# Substitutions in a minibinder against IscR

The target is the bacterial HTH-type transcriptional regulator IscR.

Target sequence: MILSKSCDHAIRATLYVAMHPDRGYVPIREIAAGLGISFHFLTKILQVLTQKNIMTSFKGPNGGIALARPAEEIALKEIVLAIDGEGLFRGCMVGLDHCDDDHPCPLHEQWSALRGDLDELFSRTSVAHLAGRARAEGLRLTDLLPGELTKQNAGPDSSRR

Starting binder sequence: SELREVTEKFKNGVISREEYKKELEKLKEKYKDDKRVYDLIEEMYYAVKLMSDDPKEFEKERKLMMDEFLKRIQ

In silico complex, binder last:
Amino acid sequence: MILSKSCDHAIRATLYVAMHPDRGYVPIREIAAGLGISFHFLTKILQVLTQKNIMTSFKGPNGGIALARPAEEIALKEIVLAIDGEGLFRGCMVGLDHCDDDHPCPLHEQWSALRGDLDELFSRTSVAHLAGRARAEGLRLTDLLPGELTKQNAGPDSSRR
Amino acid sequence: SELREVTEKFKNGVISREEYKKELEKLKEKYKDDKRVYDLIEEMYYAVKLMSDDPKEFEKERKLMMDEFLKRIQ
């Protein structure tokens, strides 16, 4: 997996909020239930995104989470940096410290080109563009087919997925 | 189950965060052909990795998250 599970959840939660622009603050338990992920784990992820000015939160019975900035101003790269750091965009394929043009590993040239493409893709891709495509084209935020989310949320135990 | 046992040990402070992460990696390999359990173990692993380094916050986060995960273990 290129992205950590934390980062995967962060991106999916951010897109979930962005797909509901008319709602103001979205309850965190709703996001966790809709995406089938642990509420407390999601809450910790959202705390990190709030610290990085990607999300903003409101406490209380009518509280929840919202985007801190317009969705079109939030690049996908920002979420990855907040959760996973720079490793995807600057790390060595074989794990060497300080791998650069002056101290190359055996894969440096090929990996540098791929990292450049990833950096460009993640920098150009806004949360707004992804959320808009997900709504308009029915692109997936979950492994479930449309209409099967209820089955997985009601799964073999009483807890939320 | 093994997953429940090791998770209760971590919840109760019997094993450290680093020891628990290592046990989860072993169990993830054991259950690689069971998508539901494999995905649950991955979620548990990254939740533990993200826990606070502050001892007081870590203790609260450990109890809350592990209680939730124990409900999802069969």

All structures and outcomes here are computed predictions rather than measurements, and real binding may differ.

## Candidate 1: p.Leu50Tyr/p.Glu61Asp

Binder Leu50, in helix 3, rests against target Phe41, Lys44 and Ile45, while Glu61, in binder helix 4, forms a salt bridge with that lysine. With a ring at 50 and a shorter acid at 61, the modelled interface deteriorates sharply. The binder cannot be placed reliably, and the two effects cannot be separated. The starting sequence remains the working design.

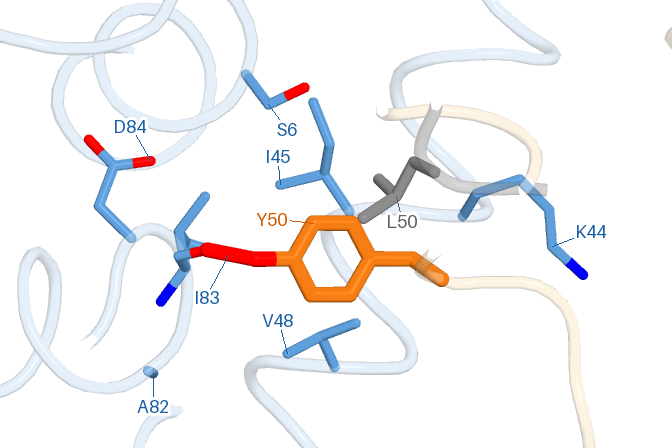
Substitution p.Leu50Tyr (old side chain gray, new orange) near target Lys44, Ile45 and Ile83 (blue). These views use one predicted model apiece and draw its polar contacts as dashes; the text counts only contacts that most of the models share.

## Candidate 2: p.Ala47Ser/p.Leu50Glu/p.Arg72Trp

Binder Ala47 and Leu50 both touch target Phe41 from helix 3, and Arg72 in binder helix 4 grazes target Ser38. This candidate is predicted to bind more weakly and is dropped. Its placement is uncertain, but polar groups may be costly to bury against a phenyl ring.

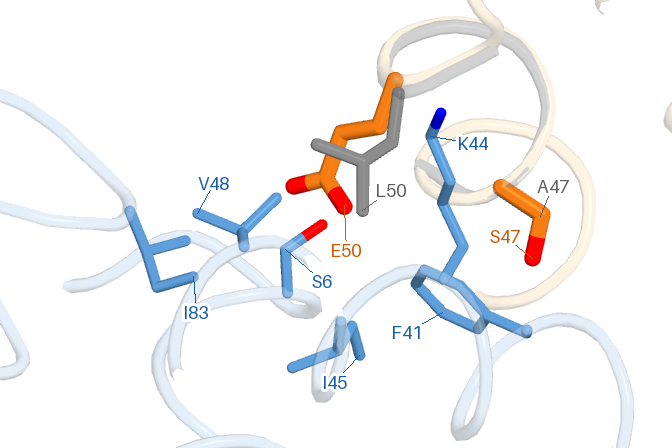
Substitutions p.Leu50Glu/p.Ala47Ser, overlaid on the earlier pose, near target Phe41, Lys44 and Ile45.

## Candidate 3: p.Glu42Tyr/p.Leu50Phe/p.Met65Leu

Besides Leu50, this changes binder Glu42 (helix 3), which pairs with target Lys5, and binder Met65 (helix 4), which lies against target His40 and Lys44. It ranks far lower and is discarded. No dependable complex emerges; removing a salt bridge while reshaping two nonpolar contacts could explain the loss.

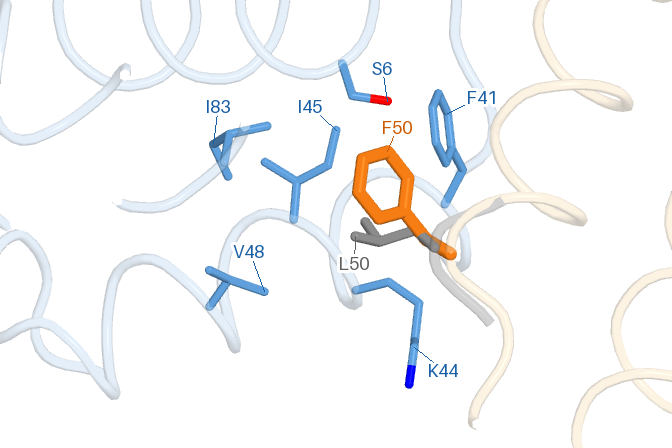
Substitution p.Leu50Phe beside target Phe41, Lys44 and Ile45.

## Candidate 4: p.Lys35His/p.Tyr46Leu/p.Arg72Asn

In helix 3, binder Lys35 pairs with target Asp143, and binder Tyr46 covers target Ser4, Lys5 and Phe41. Binder Arg72 only brushes the target. Replacing all three is expected to hurt, so the working design stands. Without a trustworthy arrangement of the chains, the cause stays open.

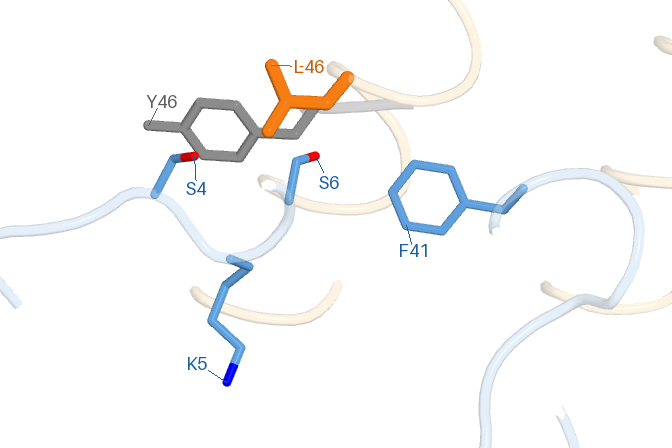
Substitution p.Tyr46Leu with target Ser4, Lys5, Ser6 and Phe41.

## Candidate 5: p.Ala47Leu/p.Ser52Glu

Binder Ala47 meets target Phe41, and Ser52, in a binder loop, lightly touches target Lys44. The pair is predicted to diminish binding and is not kept. The new contacts are unresolved, though leucine may be too large for a space that suits a methyl group.

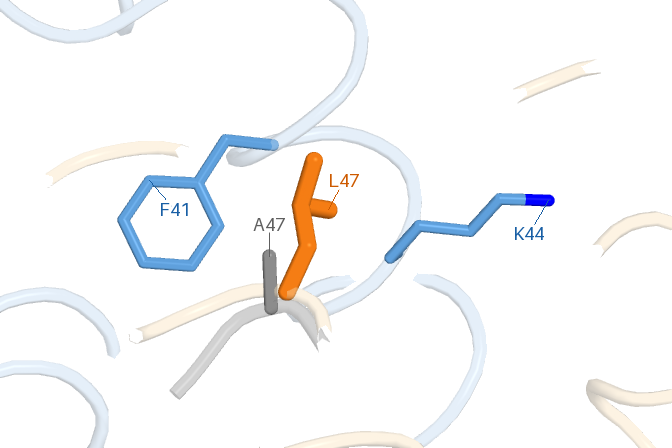
Substitution p.Ala47Leu next to target Phe41 and Lys44.

## Candidate 6: p.Leu50Tyr

Tyrosine now replaces binder Leu50, against target Phe41, Lys44 and Ile45, with no other change. The candidate ranks lower, and leucine stays. The loss belongs to this substitution in this sequence, but the modelled complex is too uncertain to show why.

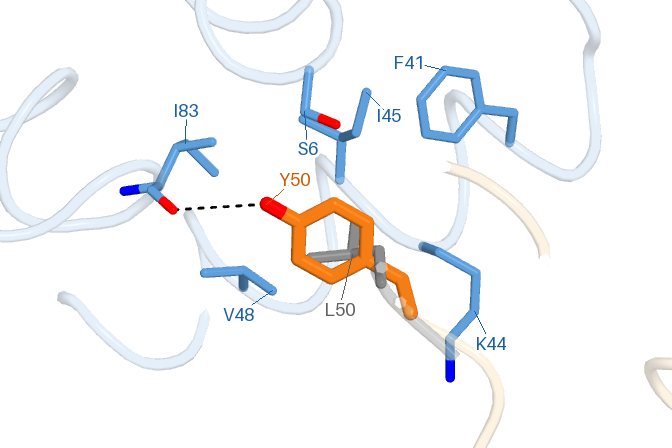
Substitution p.Leu50Tyr among target Ser6, Phe41, Lys44 and Ile45.

## Candidate 7: p.Leu50Ser/p.Leu64Gln/p.Glu68Phe

Binder Leu50 shrinks to serine, and two helix 4 residues change. Binder Leu64 touches target His40, while binder Glu68 hydrogen bonds to target Ser38 and the backbone of Phe39 and His40. Predicted binding is much weaker, and the set is rejected. No reliable geometry results, but phenylalanine cannot make those hydrogen bonds, and both leucines give up nonpolar surface.

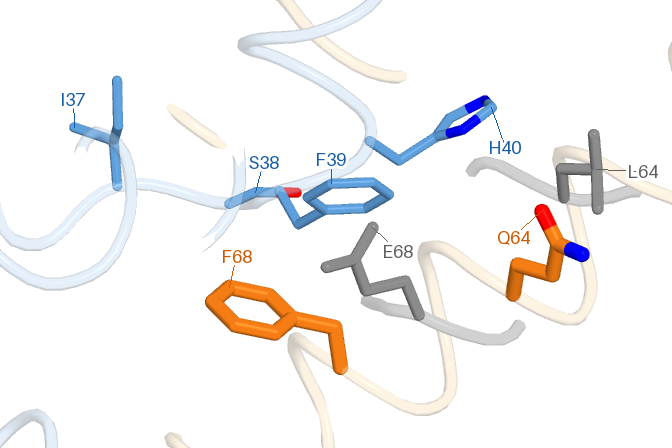
Substitutions p.Glu68Phe/p.Leu64Gln by target Ser38, Phe39 and His40.

## Candidate 8: p.Glu61Gln/p.Met65Asn

Binder Glu61 offers target Lys44 an opposite charge, and binder Met65 leans on target His40 and Lys44. When both become amides, the modelled interface deteriorates greatly, so neither is retained. The binder's position is unclear; losing charge pairing and packing around the same lysine is a plausible cause.

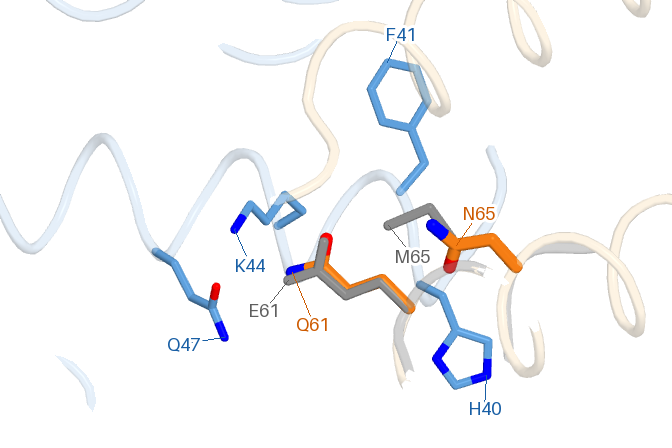
Substitutions p.Met65Asn/p.Glu61Gln, overlaid on the earlier pose, near target His40 and Lys44.

## Candidate 9: p.Glu43Asp

Binder Glu43, in helix 3, hydrogen bonds to the backbone of target Ser38 and touches Phe41. Shortening it by one methylene is predicted to boost binding, and this becomes the working design. Asp43 keeps the ring contact but hydrogen bonds to target His9 instead, and binder Phe69 now reaches target Phe41. The charge is unchanged, so the gain probably reflects where the shorter side chain holds its carboxylate.

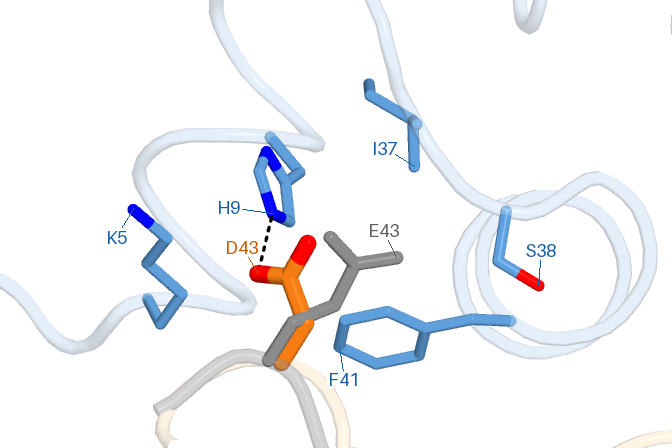
Substitution p.Glu43Asp with target His9, Ser38 and Phe41.

## Candidate 10: p.Tyr46Glu/p.Glu59Lys/p.Arg72Ala

Binder Tyr46 lies across target Ser4, Lys5 and Phe41. In binder helix 4, Glu59 has no lasting target contact and Arg72 skims target Gly36 and Ser38. The modelled interface improves, and all three substitutions carry forward.

Binder Glu46 hydrogen bonds to target Ser6 while still touching Phe41, and binder Asp43 gains a salt bridge with target Lys5. Neither Lys59 nor Ala72 engages the target steadily, which makes position 46 a tempting but unproven explanation.

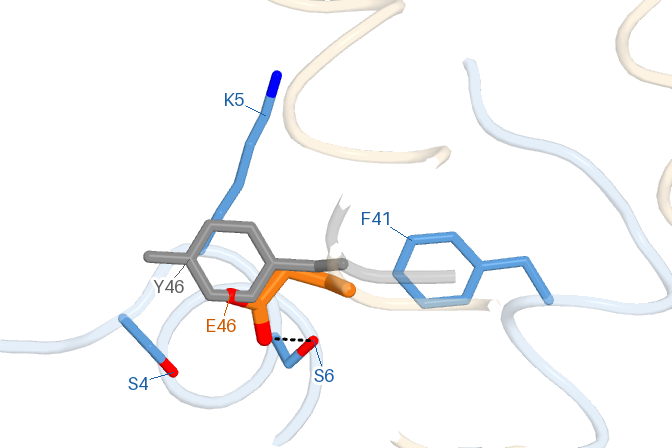
Substitution p.Tyr46Glu beside target Lys5, Ser6 and Phe41.

## Candidate 11: p.Glu46His/p.Leu50Gln/p.Leu64Thr

Binder Glu46 bonds to target Ser6, binder Leu50 meets target Lys44 and Ile45, and binder Leu64 touches target His40. The combination ranks far lower and is set aside. It yields no credible placement, perhaps because polar side chains replace two hydrophobic contacts.

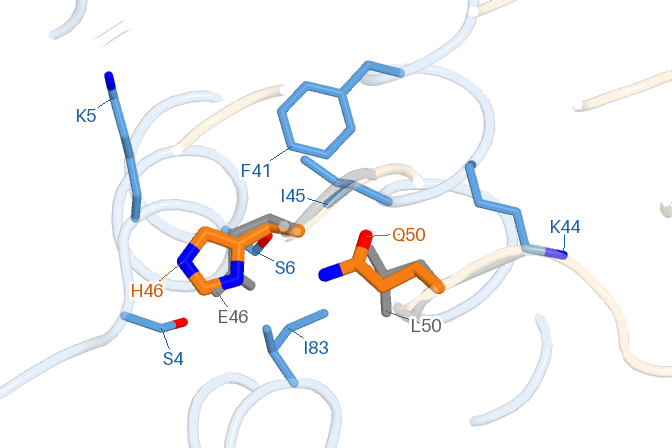
Substitutions p.Leu50Gln/p.Glu46His, overlaid on the earlier pose, near target Ser6, Phe41 and Lys44.

## Candidate 12: p.Ile41Ala

Binder Ile41 sits in helix 3 without a persistent target contact. Trimming it is expected to hurt, so isoleucine remains. Alanine makes no steady contact either, leaving the result unexplained by the interface. The larger side chain may support the binder's own fold.

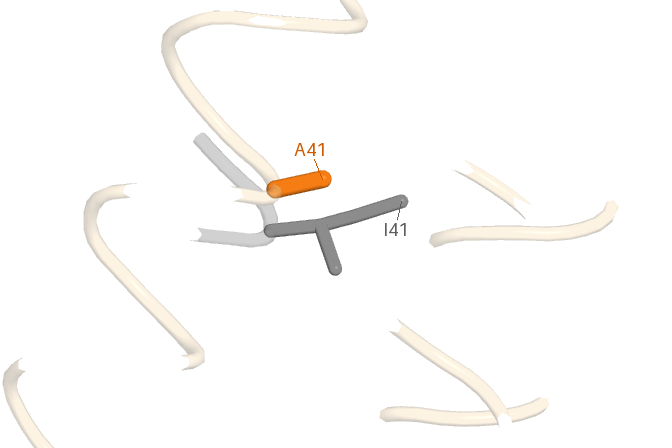
Substitution p.Ile41Ala, with no target residue near enough to draw.

## Candidate 13: p.Asp34Asn/p.Leu50Tyr/p.Pro55Glu

Binder Leu50 touches target Lys44 and Ile45, whereas binder Asp34 (loop) and Pro55 (helix 4) have no regular target partners. The candidate is predicted to bind more tightly and becomes the working design.

Tyr50 spans target Ser6, Phe41, Lys44 and Ile45. Binder Lys35 regains its salt bridge with target Asp143, although binder Asp39 brings a like charge nearby. Binder Asp43 loses its bridge to target Lys5, and binder Phe69 leaves target Phe41. Since tyrosine alone ranks lower in candidate 6, its value appears to depend on the accompanying or earlier substitutions.

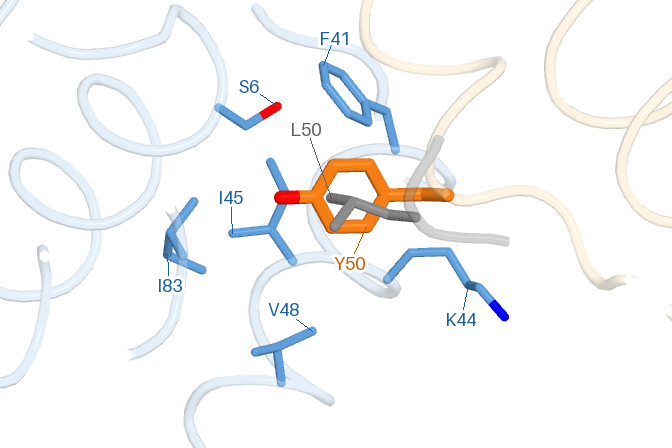
Substitution p.Leu50Tyr with target Ser6, Phe41, Lys44 and Ile45.

## Candidate 14: p.Asp39Leu/p.Asp43Pro/p.Lys49Glu

Along binder helix 3, Asp39 pairs with target Lys5, Asp43 hydrogen bonds to target His9, and Lys49 has no stable target contact. These substitutions are predicted to diminish binding severely and are abandoned. The complex is poorly defined, but two interacting acids disappear, and proline, lacking a backbone amide hydrogen, may disrupt the helix.

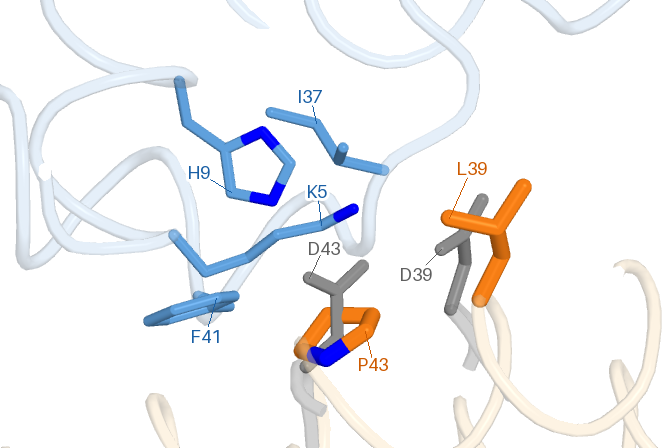
Substitutions p.Asp43Pro/p.Asp39Leu, overlaid on the earlier pose, near target Lys5 and His9.

## Candidate 15: p.Asp43Tyr/p.Phe69Leu/p.Ile73Val

Binder Asp43 nestles among target Lys5, His9 and Phe41. In binder helix 4, Phe69 touches target Ser38 and Ile73 has no consistent target partner. The modelled interface deteriorates markedly, leaving the working design unchanged. New contacts cannot be assigned, though a bulky neutral ring may fit poorly where either acid is tolerated.

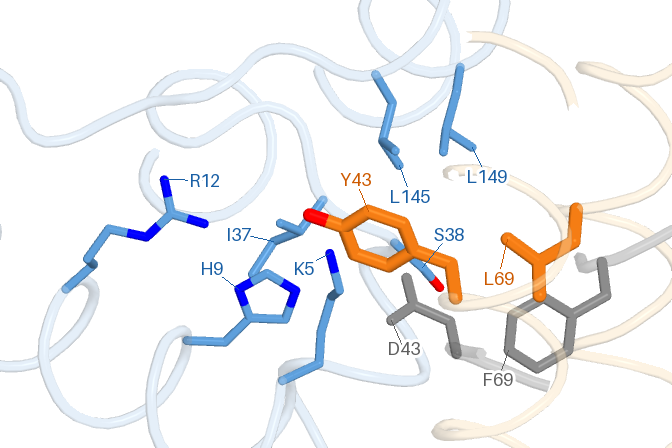
Substitutions p.Asp43Tyr/p.Phe69Leu around target Lys5, His9 and Ser38.

## Candidate 16: p.Lys35Arg/p.Lys49Asn/p.Tyr50Leu

Binder Lys35 pairs with target Asp143, binder Lys49 lacks a steady target contact, and binder Tyr50 covers target Ser6, Phe41, Lys44 and Ile45. The result ranks lower and is not adopted. Arg35 loses the pairing and Leu50 retains only target Phe41 and Lys44, although binder Glu42 now touches target Lys5. Either loss could account for the decline.

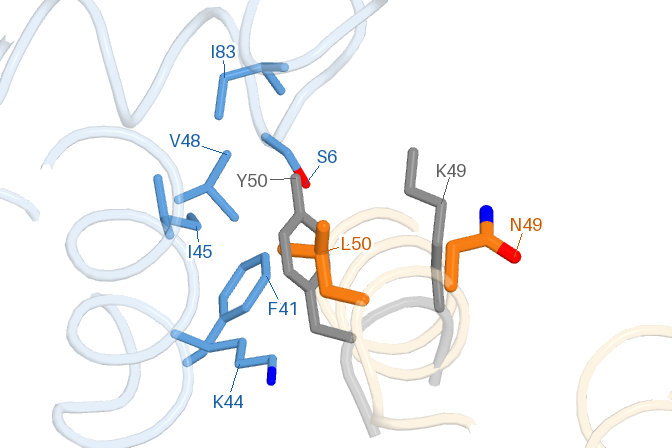
Substitutions p.Tyr50Leu/p.Lys49Asn with target Ser6, Phe41, Lys44 and Ile45.

## Candidate 17: p.Asp43Glu/p.Glu46Tyr/p.Tyr50Leu

Binder Asp43, Glu46 and Tyr50 surround target Phe41, with the acids bonding to target His9 and Ser6. Restoring all three starting residues leaves predicted binding about the same, and the working design is kept.

Glu43 bonds to target His9 and the Ser38 backbone, and binder Tyr46 and Leu50 recover their original packing. Binder Asp39 loses both its bridge to target Lys5 and its proximity to target Asp143. Helix 3 apparently has two comparable arrangements, which suggests that the retained substitutions outside the contact surface may matter too.

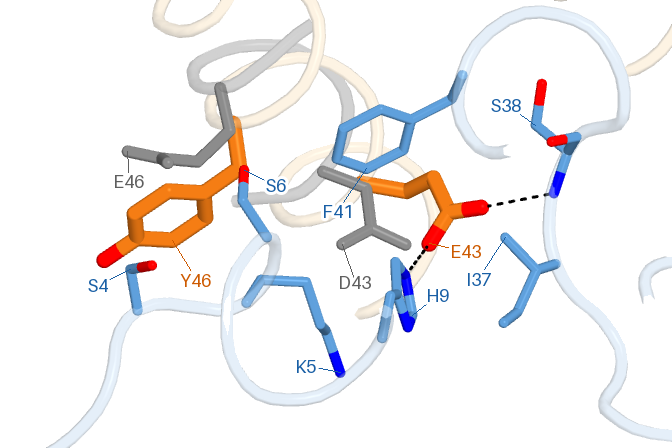
Substitutions p.Asp43Glu/p.Glu46Tyr near target Ser6, His9, Ser38 and Phe41.

## Candidate 18: p.Glu61Asp/p.Glu68Asp

Binder Glu61 pairs with target Lys44, and binder Glu68 hydrogen bonds to target Ser38, His40 and the backbone of Phe39 and His40. Shortening both is expected to help, and they enter the working design.

The aspartates preserve those polar interactions. Binder Glu46 adds a hydrogen bond to the backbone of target Ser6, binder Tyr50 also bonds to that serine, and binder Phe69 returns to target Phe41. Shorter acids may let the helices settle closer. Asp61 also appears in candidate 1, so this benefit may depend on context.

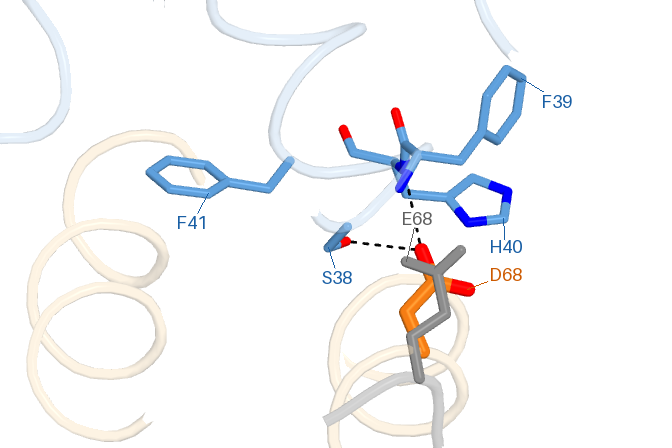
Substitution p.Glu68Asp beside target Ser38, Phe39, His40 and Phe41.

## Candidate 19: p.Tyr50Trp

Binder Tyr50 bonds to target Ser6 and lies over Phe41, Lys44 and Ile45. With tryptophan the ranking is essentially unchanged, so tyrosine stays. Trp50 keeps these contacts and extends to target Val48 and Ile83. However, binder Glu46 loses its bond to the target Ser6 backbone and binder Phe69 leaves target Phe41, so gains and losses may cancel.

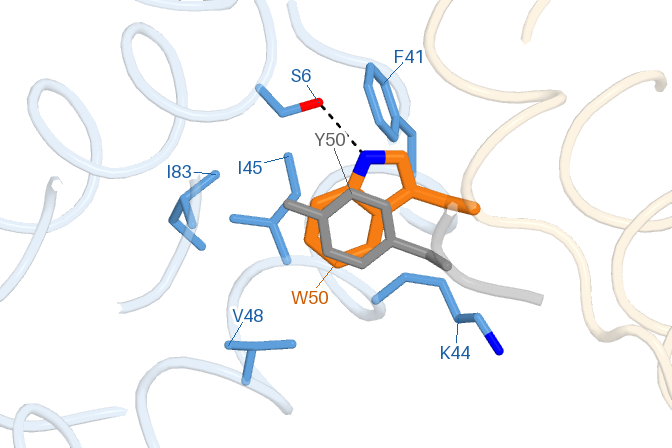
Substitution p.Tyr50Trp among target Ser6, Phe41, Val48 and Ile83.

## The final design and what the predictions favor

Candidate 18 is the best overall, ranking far higher than the start, with a confidently modelled interface.

Final binder sequence: SELREVTEKFKNGVISREEYKKELEKLKEKYKDNKRVYDLIEDMYEAVKYMSDDEKEFKKDRKLMMDDFLKAIQ

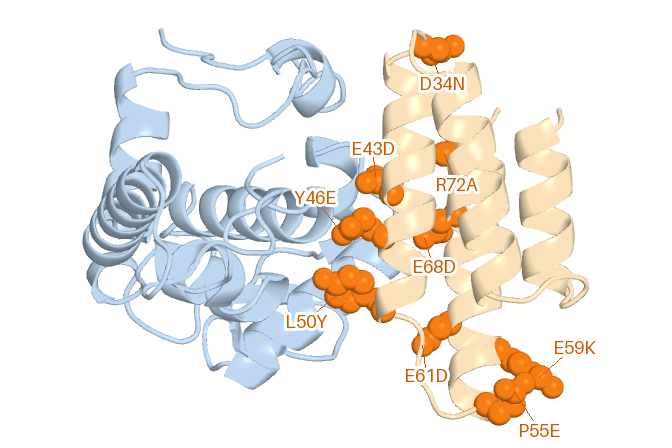
The final complex, with the target pale blue, the binder pale orange and side chains differing from the start as orange spheres.

The predictions favor a binder whose helices 3 and 4 enclose target Phe41 and cover neighboring His40, Lys44 and Ile45. On the binder, that means a small Ala47, hydrophobic Leu64, Met65 and Phe69, and a large, mostly nonpolar residue at 50. Tyrosine and tryptophan serve comparably there in the final sequence, while leucine suits the version with Glu43 and Tyr46.

Around this patch, the favored binder residues are acids: Asp43 for target His9, Glu46 for target Ser6, Asp61 for target Lys44, and Asp68 for the target stretch from Ser38 to His40. Their preferred lengths appear to depend on the surrounding sequence.

The predictions discourage serine, glutamine or glutamate at binder position 50, bulk at 47, proline at 43, and neutral replacements for the acids at 43, 61 and 68, although all this evidence comes from combined substitutions. They also favor keeping binder Ile41, even though it makes no steady contact with the target.